# Mutating a helical minibinder against adenylyl-sulfate kinase

The target, adenylyl-sulfate kinase from Bacteroidota: MSETGYRQIMEKRFGQKARVIWLTGLPCSGKTTLGAGLEKALLDQGFHVRLLDGDVTRRGLCSDLGFSAIDREENIRRVAEISKLFVESGIITINAFITPTERLRKLALNIIGSDNLVSVFVNAPVEVCEARDVKGMYRKARRGEISDFTGVSAPFEIPQNPDYEIETTSKAPEQNIAELLGFIVPKIKFEA

The starting binder, a 63-residue minibinder: MSDESRELWLEALDYVERRVRKQFRRLFARARANGGSIDALERAYKGFLAQLDISFEEVRARS

Co-folded model of the target and the binder:
């Protein structure tokens, strides 16, 4: 049975259209909080979804990878390949990764396919992200203890053509989750 | 979760696991060619299988 035929069967059985929902944004922009909230809300509505984030993947799938440019690219490549396989099996993934450059975004897009990828820019200004600094990583980067830290010593390129941009700094997390749900649910509902 | 949904998840995860095994074979070959750590890559593979086996029950229990 072809991958396309298998996917169509599994989507019908799950009652959903499988997609990769890719959240891009600065460190501390709220990607993981938003992704976890979205995952819970979709599960509560009966969707079949799995959150993938940078910390979780580095404890398993990418535990052999460091933080060099080459290793950061390989991280994205592996995550994109895994996400493609979940889509082929009828499962939705939410991916919460900085993904700082258009090159990395194109790499993910080429692997996953434009029909399968829903790109979301989690927009929080670097000043807000740095003030939050929930893990102390901006502080360490400013002290020179971390090299090539995105938003300090490494660039974050603003996504040029996201499918959706969500501004996260002027509303409660619950409102951000509800806004993103309103955009996502129509794209993943099964059309009999 | 219904028994039917659980079986469907297990089937989907089995599909993913089989395909991931093929991709790690390429990574192992690359590591051998370039002098990379086979042990580190094997730990990553096993770590991924454990993460893939994160049961819907564990996710449910946290929510």
């Amino acid at each position: 049975m072809s991958e396309t035929g298998y996917r169509q069967i599994m989507e019908k059985r799950f009652g959903q259209k499988a997609r990769v929902i890719w959240l891009t944004g600065l460190p501390c922009s709220g990607k993981t909080t938003l992704g976890a909230g979205l995952e819970k809300a979709l599960l509560d509505q009966g969707f079949h979804v799995r959150l993938l984030d940078g910390d979780v993947t580095r404890r398993g799938l990418c535990s052999d990878l460091g933080f060099s440019a080459i290793d950061r690219e390989e991280n994205i490549r592996r995550v994109a390949e895994i996400s493609k396989l979940f889509v082929e099996s009828g499962i939705i993934t939410i991916n919460a990764f900085i993904t700082p450059t258009e090159r990395l975004r194109k790499l993910a897009l080429n692997i996953i396919g434009s029909d399968n990828l829903v790109s979301v820019f989690v927009n929080a200004p670097v000043e807000v992200c740095e003030a939050r600094d929930v893990k102390g990583m901006y502080r360490k980067a400013r002290r020179g203890e971390i090299s090539d830290f995105t938003g300090v010593s490494a660039p974050f390129e603003i996504p040029q053509n996201p499918d959706y941009e969500i501004e996260t700094t002027s509303k409660a997390p619950e409102q951000n989750i509800a806004e993103l749900l309103g955009f996502i649910v129509p794209k993943i509902k099964f059309e009999a | 979760m219904s028994d039917e949904s659980r079986e469907l998840w297990l089937e989907a995860l089995d599909y993913v696991e089989r395909r991931v095994r093929k991709q790690f074979r390429r990574l192992f070959a690359r590591a051998r060619a370039n002098g990379g750590s086979i042990d580190a890559l094997e730990r990553a593979y096993k770590g991924f299988l454990a993460q893939l086996d994160i049961s819907f029950e564990e996710v449910r229990a946290r929510s």

The binder laid two helices across the target. Helix 1 ran from target M10, F14 and I91 over L85 and F86, while helix 2 approached target V56 and the loop carrying L61 and D64. All structures and binding outcomes here were computed, not measured. Each mutant was made from the current lead, initially the starting binder, and compared with it.

## The surface around target L61 and F86

The first mutant combined V16I, F24L and L52N. Binder V16 had rested on target L85 and F86, F24 on target L61, and L52 on target F86. Predicted binding weakened greatly, and the model could not place the binder reliably. Putting polar asparagine beside a phenylalanine may have been costly, though the mutations were not separated.

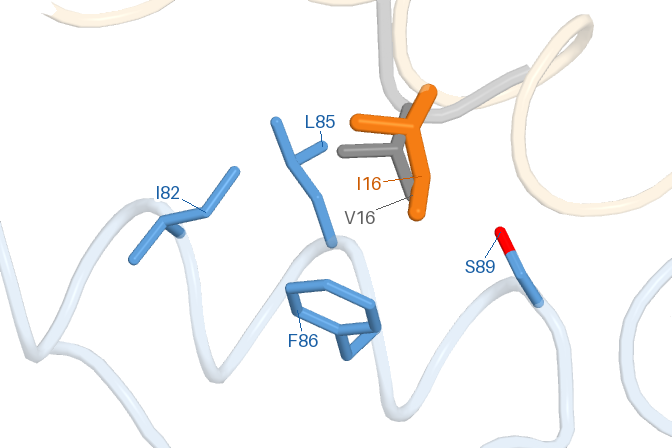
V16I near target I82, L85 and F86, with the old side chain gray, the new one orange and target residues blue. Each close-up shows one of several predicted models, with close polar atoms joined by dashes; some don't hold up in repeat predictions, and the text doesn't count them.

Next came L13V, R30H and A40R. Binder L13 had touched target F86, R30 had sat near the likewise positive target R77, and A40 had met target D64. This mutant was predicted to bind worse. R40 hydrogen-bonded to the backbone of target D64, but V13 and H30 made no lasting contact. Losing leucine's reach perhaps outweighed relief from repulsion.

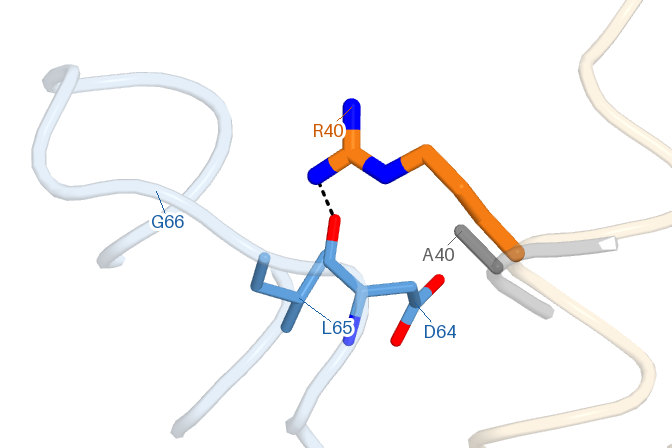
A40R beside target D64, L65 and G66.

L27Q, F48R and Q51V followed. Binder L27 had contacted target R78, F48 had covered target L61 and I82, and Q51 had hydrogen-bonded to the target backbone at V56 and L61. Predicted affinity was similar, and the lead stayed. Q27 and V51 only grazed the target, and R48 approached positive target R78. The binder also shifted, forming a salt bridge from its R19 to target E88 that may have compensated.

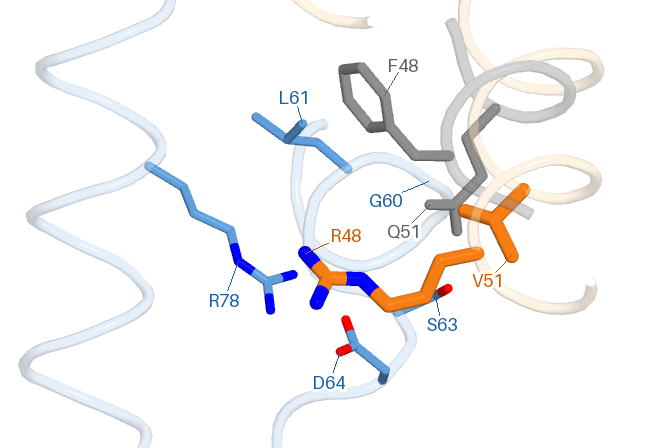
Q51V and F48R near target G60, L61 and R78, with the old binder laid onto the new pose.

S55F replaced a helix 2 serine that had no consistent target contact. The model expected binding to rise sharply, and this became the current lead. In a shifted pose, F55 nestled against target V56, T57, G60, L61 and I82, and binder R19 paired with target E88. The ring probably buried a largely nonpolar patch that serine was too small to reach.

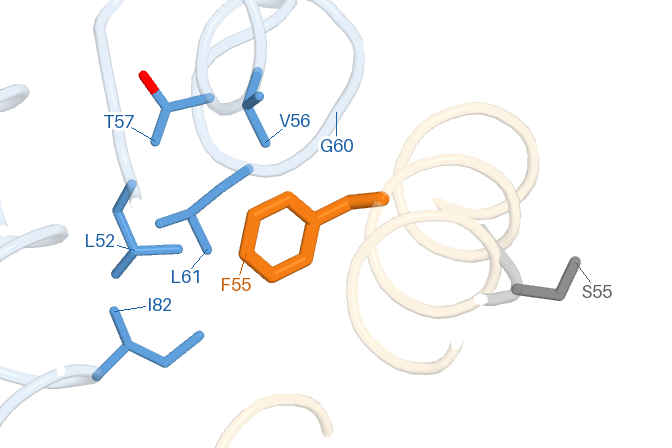
S55F among target V56, T57, G60, L61 and I82, with the old binder laid onto the new pose.

## Helix 1 and the facing positions on helix 2

E11M, Y15T and V59W came together. Binder E11 had formed a salt bridge with target R13, Y15 had touched target Y6, E88 and S89, and V59 had met target R50 and F86. Making these mutations sent predicted binding far down. M11 leaned on target M10, T15 kept only target Y6, and W59 spread over target R50, L52 and F86. The added bulk seemingly did not repay the lost polar bonds, including Y15's to target E88.

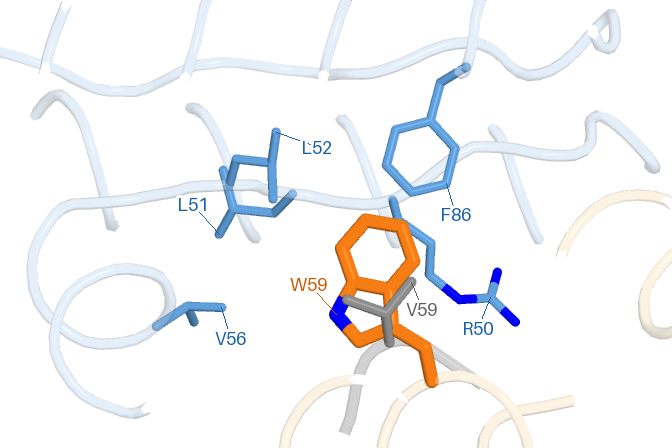
V59W near target R50, L52 and F86.

L8A, A12L and V16A reshaped helix 1. Binder L8 had lain against target M10, R13 and F14, A12 against target F14 and I91, and V16 against target I82, L85 and F86. Modelled binding deteriorated severely, leaving no trustworthy pose. Shrinking two side chains while enlarging the one between them may have spoiled the fit.

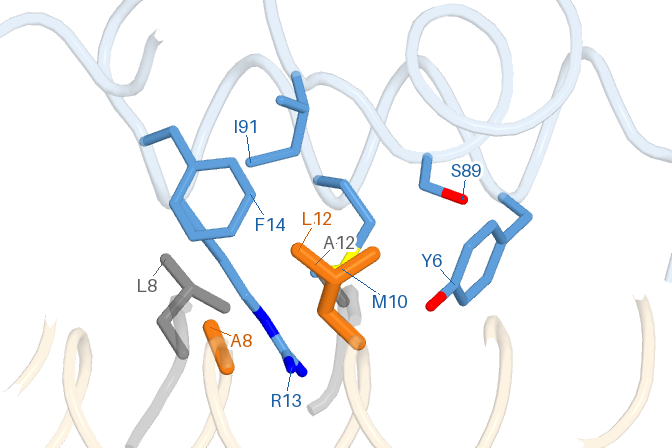
A12L and L8A near target M10, R13, F14 and I91.

Another mutant carried E11D, F48Y and R62Y. Binder E11 had paired with target R13, F48 now touched target L61 and D64, and R62 had brushed target R50. Binding was predicted to weaken. D11 lost the salt bridge, Y48 moved to target R78, and Y62 met target L43 and R50. Binder L52 also left target L61, so poorer coverage of that leucine may have contributed.

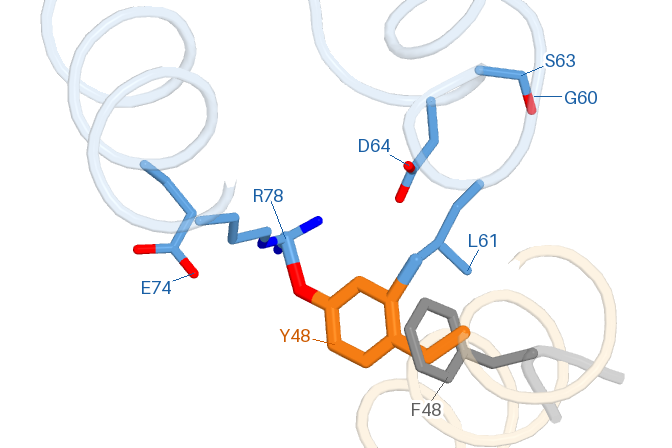
F48Y near target L61, D64 and R78.

W9F shrank the binder ring lying against target H48, R50 and I91. The mutant was predicted to bind much worse. F9 kept all those neighbors, so its own contacts did not explain the drop. Elsewhere, binder L13 lost target I91 and Y15 lost target E88, suggesting that helix 1 sat differently in this lead.

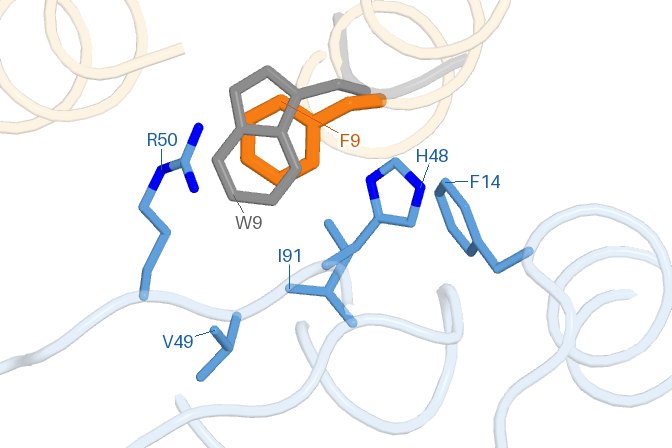
W9F against target H48, R50 and I91.

Y15N replaced the binder tyrosine that touched target Y6 and S89 and hydrogen-bonded to target E88. Predicted affinity was lower. N15 kept target Y6 and hydrogen-bonded to target S89 instead. Binder V16 and L52 lost target I82 and L61, respectively, so the cost may have arisen farther along the interface.

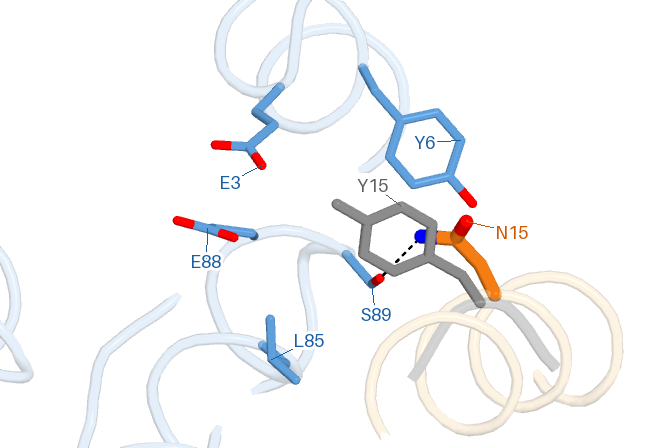
Y15N near target Y6, E88 and S89.

L8A, F48H and F55S altered both helices. Binder L8 had covered target M10, R13 and F14, F48 had met target L61 and D64, and F55 had filled the patch around target V56. The model expected a steep fall in binding and found no dependable arrangement. Undoing S55F probably contributed, although two other hydrophobic side chains went with it.

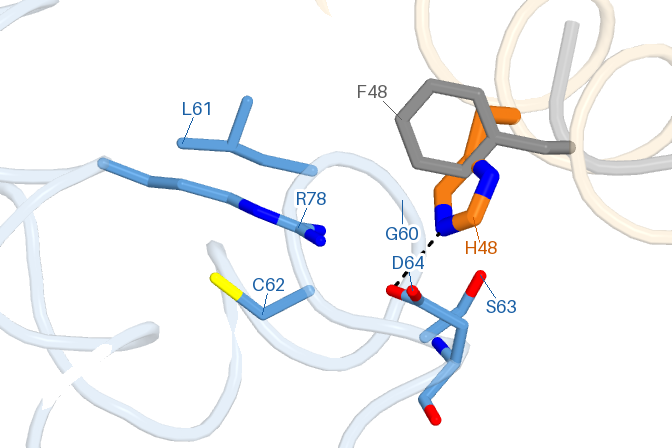
F48H near target G60, L61 and D64.

L8A was then combined with F24Q and L52A. Besides binder L8's contacts around target M10, F24 had touched target L61 and R78, and L52 had touched target L61. Predicted binding went down heavily. A8 kept target R13 and F14 but lost M10, while Q24 and A52 disengaged. Stripping nonpolar surface from several places at once was the likely cause.

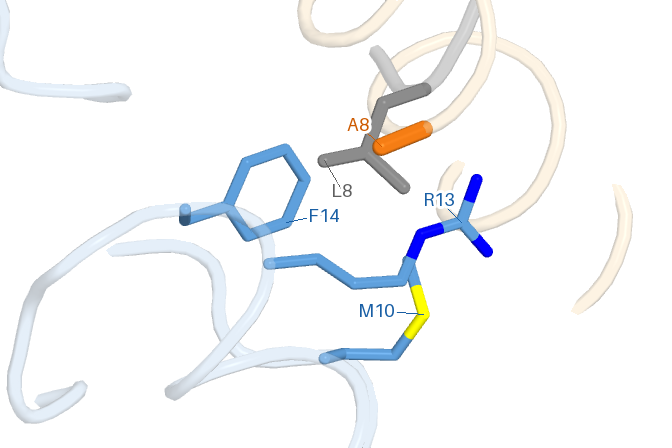
L8A beside target M10, R13 and F14.

W9F and Y15N returned alongside F56R. Binder W9 had lain against target H48, R50 and I91, Y15 against target Y6, E88 and S89, and F56 against target I82. Modelled binding improved, and all three mutations entered the current lead. F9 and N15 made the same contacts as in their single mutants, while R56 had no stable target partner. The pose shifted, and binder R43 reached target D64. Since W9F and Y15N had each hurt alone, the gain probably depended on the combination and its new seating; F56R was never tested alone.

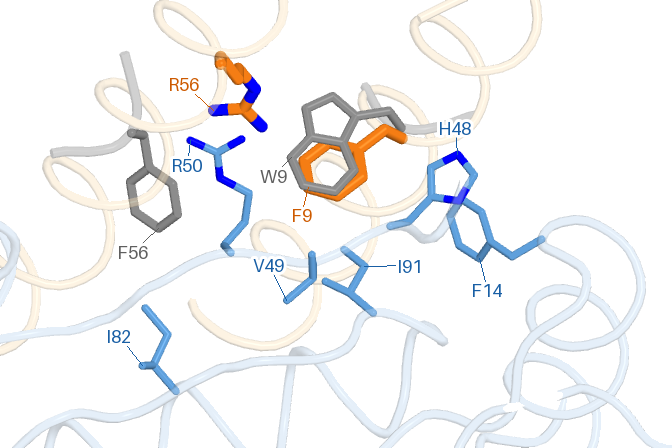
W9F and F56R with target H48, R50, I82 and I91.

## Helix 2 along target R59 to L61

G47H, Q51S and I54K changed successive turns. Binder G47 had made a backbone-to-backbone hydrogen bond with target L61, Q51 had bonded to that residue's backbone and touched target I82, and I54 had leaned on target R59. Binding was predicted to weaken drastically. H47 touched target G60, S51 and K54 lost contact, and binder R43 lost its salt bridge to target D64. Both bonds to target L61 vanished, perhaps because histidine blocked close approach and serine was too short.

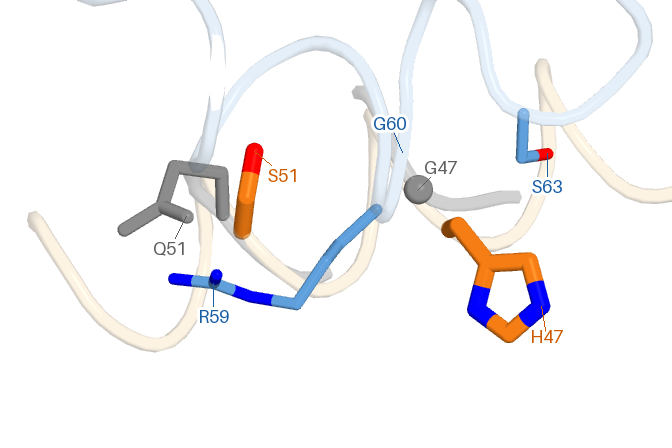
Q51S and G47H near target R59, G60 and S63, with the old binder laid onto the new pose.

## Helix 1 near target R13 and F14

L8I rearranged the branching of the binder side chain touching target M10, R13 and F14. Predicted binding was about the same, and the lead was unchanged. I8 lost target M10 but kept R13 and F14, suggesting that a similarly sized hydrophobic residue sufficed.

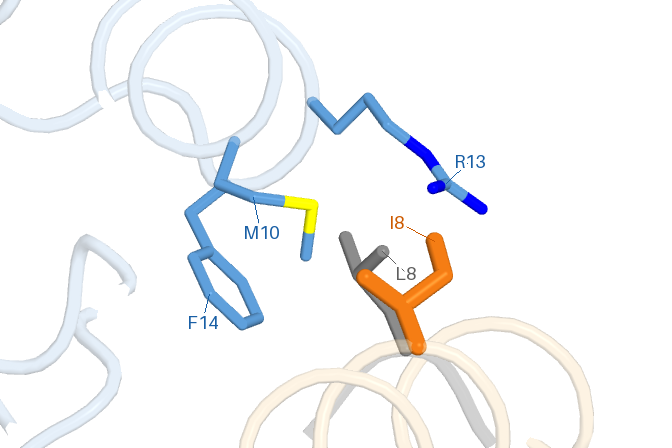
L8I beside target M10, R13 and F14.

E11D, L13M and N15G followed. Binder E11 had paired with target R13, L13 had touched target F86, and N15 had met target Y6 and hydrogen-bonded to S89. Predicted affinity was again similar, so these were not retained. D11 held the salt bridge in this background, and M13 kept target F86. G15 only skimmed the target, implying that the asparagine's hydrogen bond was dispensable here.

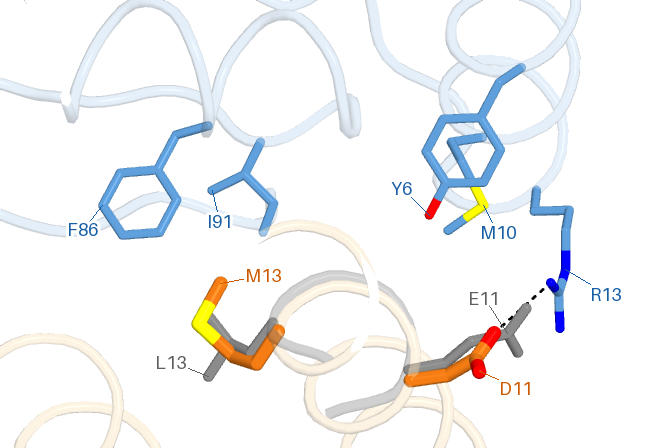
E11D and L13M near target R13, F86 and I91.

## Both helices, from target F14 to R50 and I82

A12W came with F48V and E58D. Binder A12 had fitted against target F14 and I91, F48 against target L61, R78, E81 and I82, and E58 had formed salt bridges with target R50 and R59. The model expected binding to fall dramatically and could not settle on a pose. Tryptophan may have overcrowded alanine's space, and the shorter aspartate may have missed the arginines.

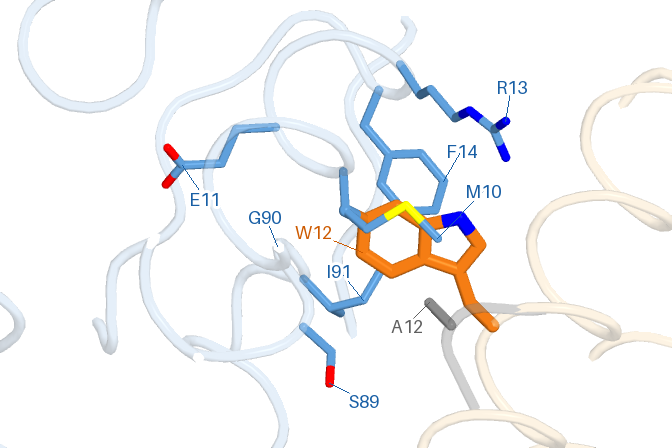
A12W near target F14, S89 and I91.

E11V, A50T and F55W were made together. Binder E11 had paired with target R13, A50 had touched target G60, and F55 now sat against target R50, L52, V56 and F86. Predicted binding dropped a long way. V11 lost the salt bridge, T50 stayed on target G60, and W55 traded target V56 for I82. Binder G47 lost its backbone bond to target L61, suggesting that the larger side chains displaced helix 2.

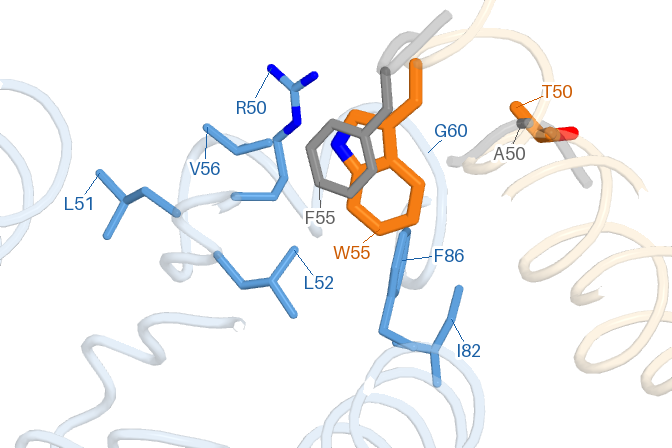
F55W and A50T near target L52, V56, G60 and F86.

F24Y, F48S and R62L were combined. Binder F24 no longer had a regular target contact, F48 had covered target L61, R78, E81 and I82, and R62 had sat near positive target R50. Modelled binding improved, and this mutant became the current lead. Y24 and S48 touched the target only lightly, while L62 rested on target L43. Binder F9, L13 and V20 gained target V49, I91 and L85, respectively. Removing repulsion and letting helix 1 settle may both have helped, but no single mutation could be credited.

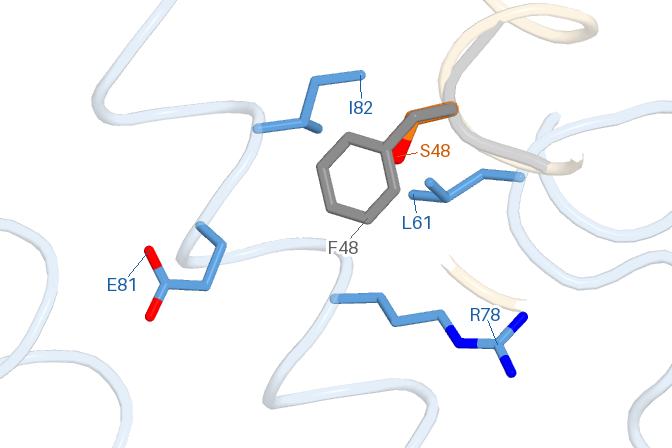
F48S near target L61, R78, E81 and I82.

## What the target wants from a binder

The best design carried W9F, Y15N, F24Y, F48S, S55F, F56R and R62L. It had a confidently modelled interface and was predicted to bind far better than the starting binder.

Its sequence: MSDESRELFLEALDNVERRVRKQYRRLFARARANGGSIDALERAYKGSLAQLDIFREEVRALS

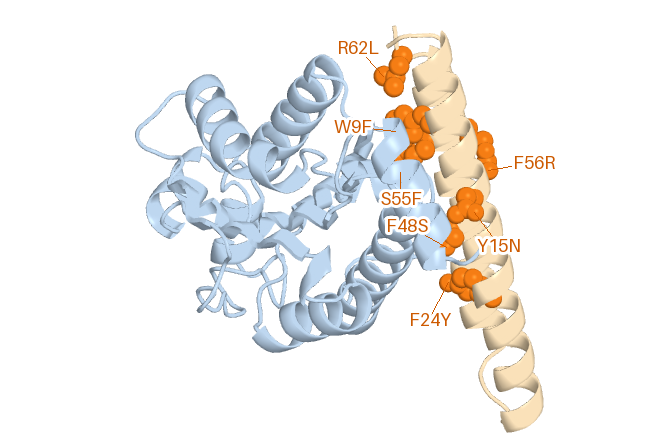
The whole final complex, with the target pale blue, the binder pale orange and side chains that differ from the start as orange spheres.

The predictions most clearly favored phenylalanine at binder position 55, which ended against target R50, L52, V56 and F86. They also favored a nonpolar stripe: leucine or isoleucine at binder position 8, an aromatic ring at 9, alanine at 12, and medium hydrophobic residues at 13, 16 and 52, together covering target F14, L85, F86 and I91.

The best model held binder G47 and Q51 against the backbone of target L61. Around the edges, binder E11 paired with target R13, E58 with target R50 and R59, R19 with target E3 and E88, and R43 with target D64.

Mutants that added bulk at binder positions 12, 47 or 55, or cut position 8 to alanine, were disfavored, though always alongside other mutations. Removing the positive charge near target R50 may have helped. The preferred side chains at binder positions 9, 15 and 48 appeared to depend on the other mutations and the pose, so those choices are best judged in combination.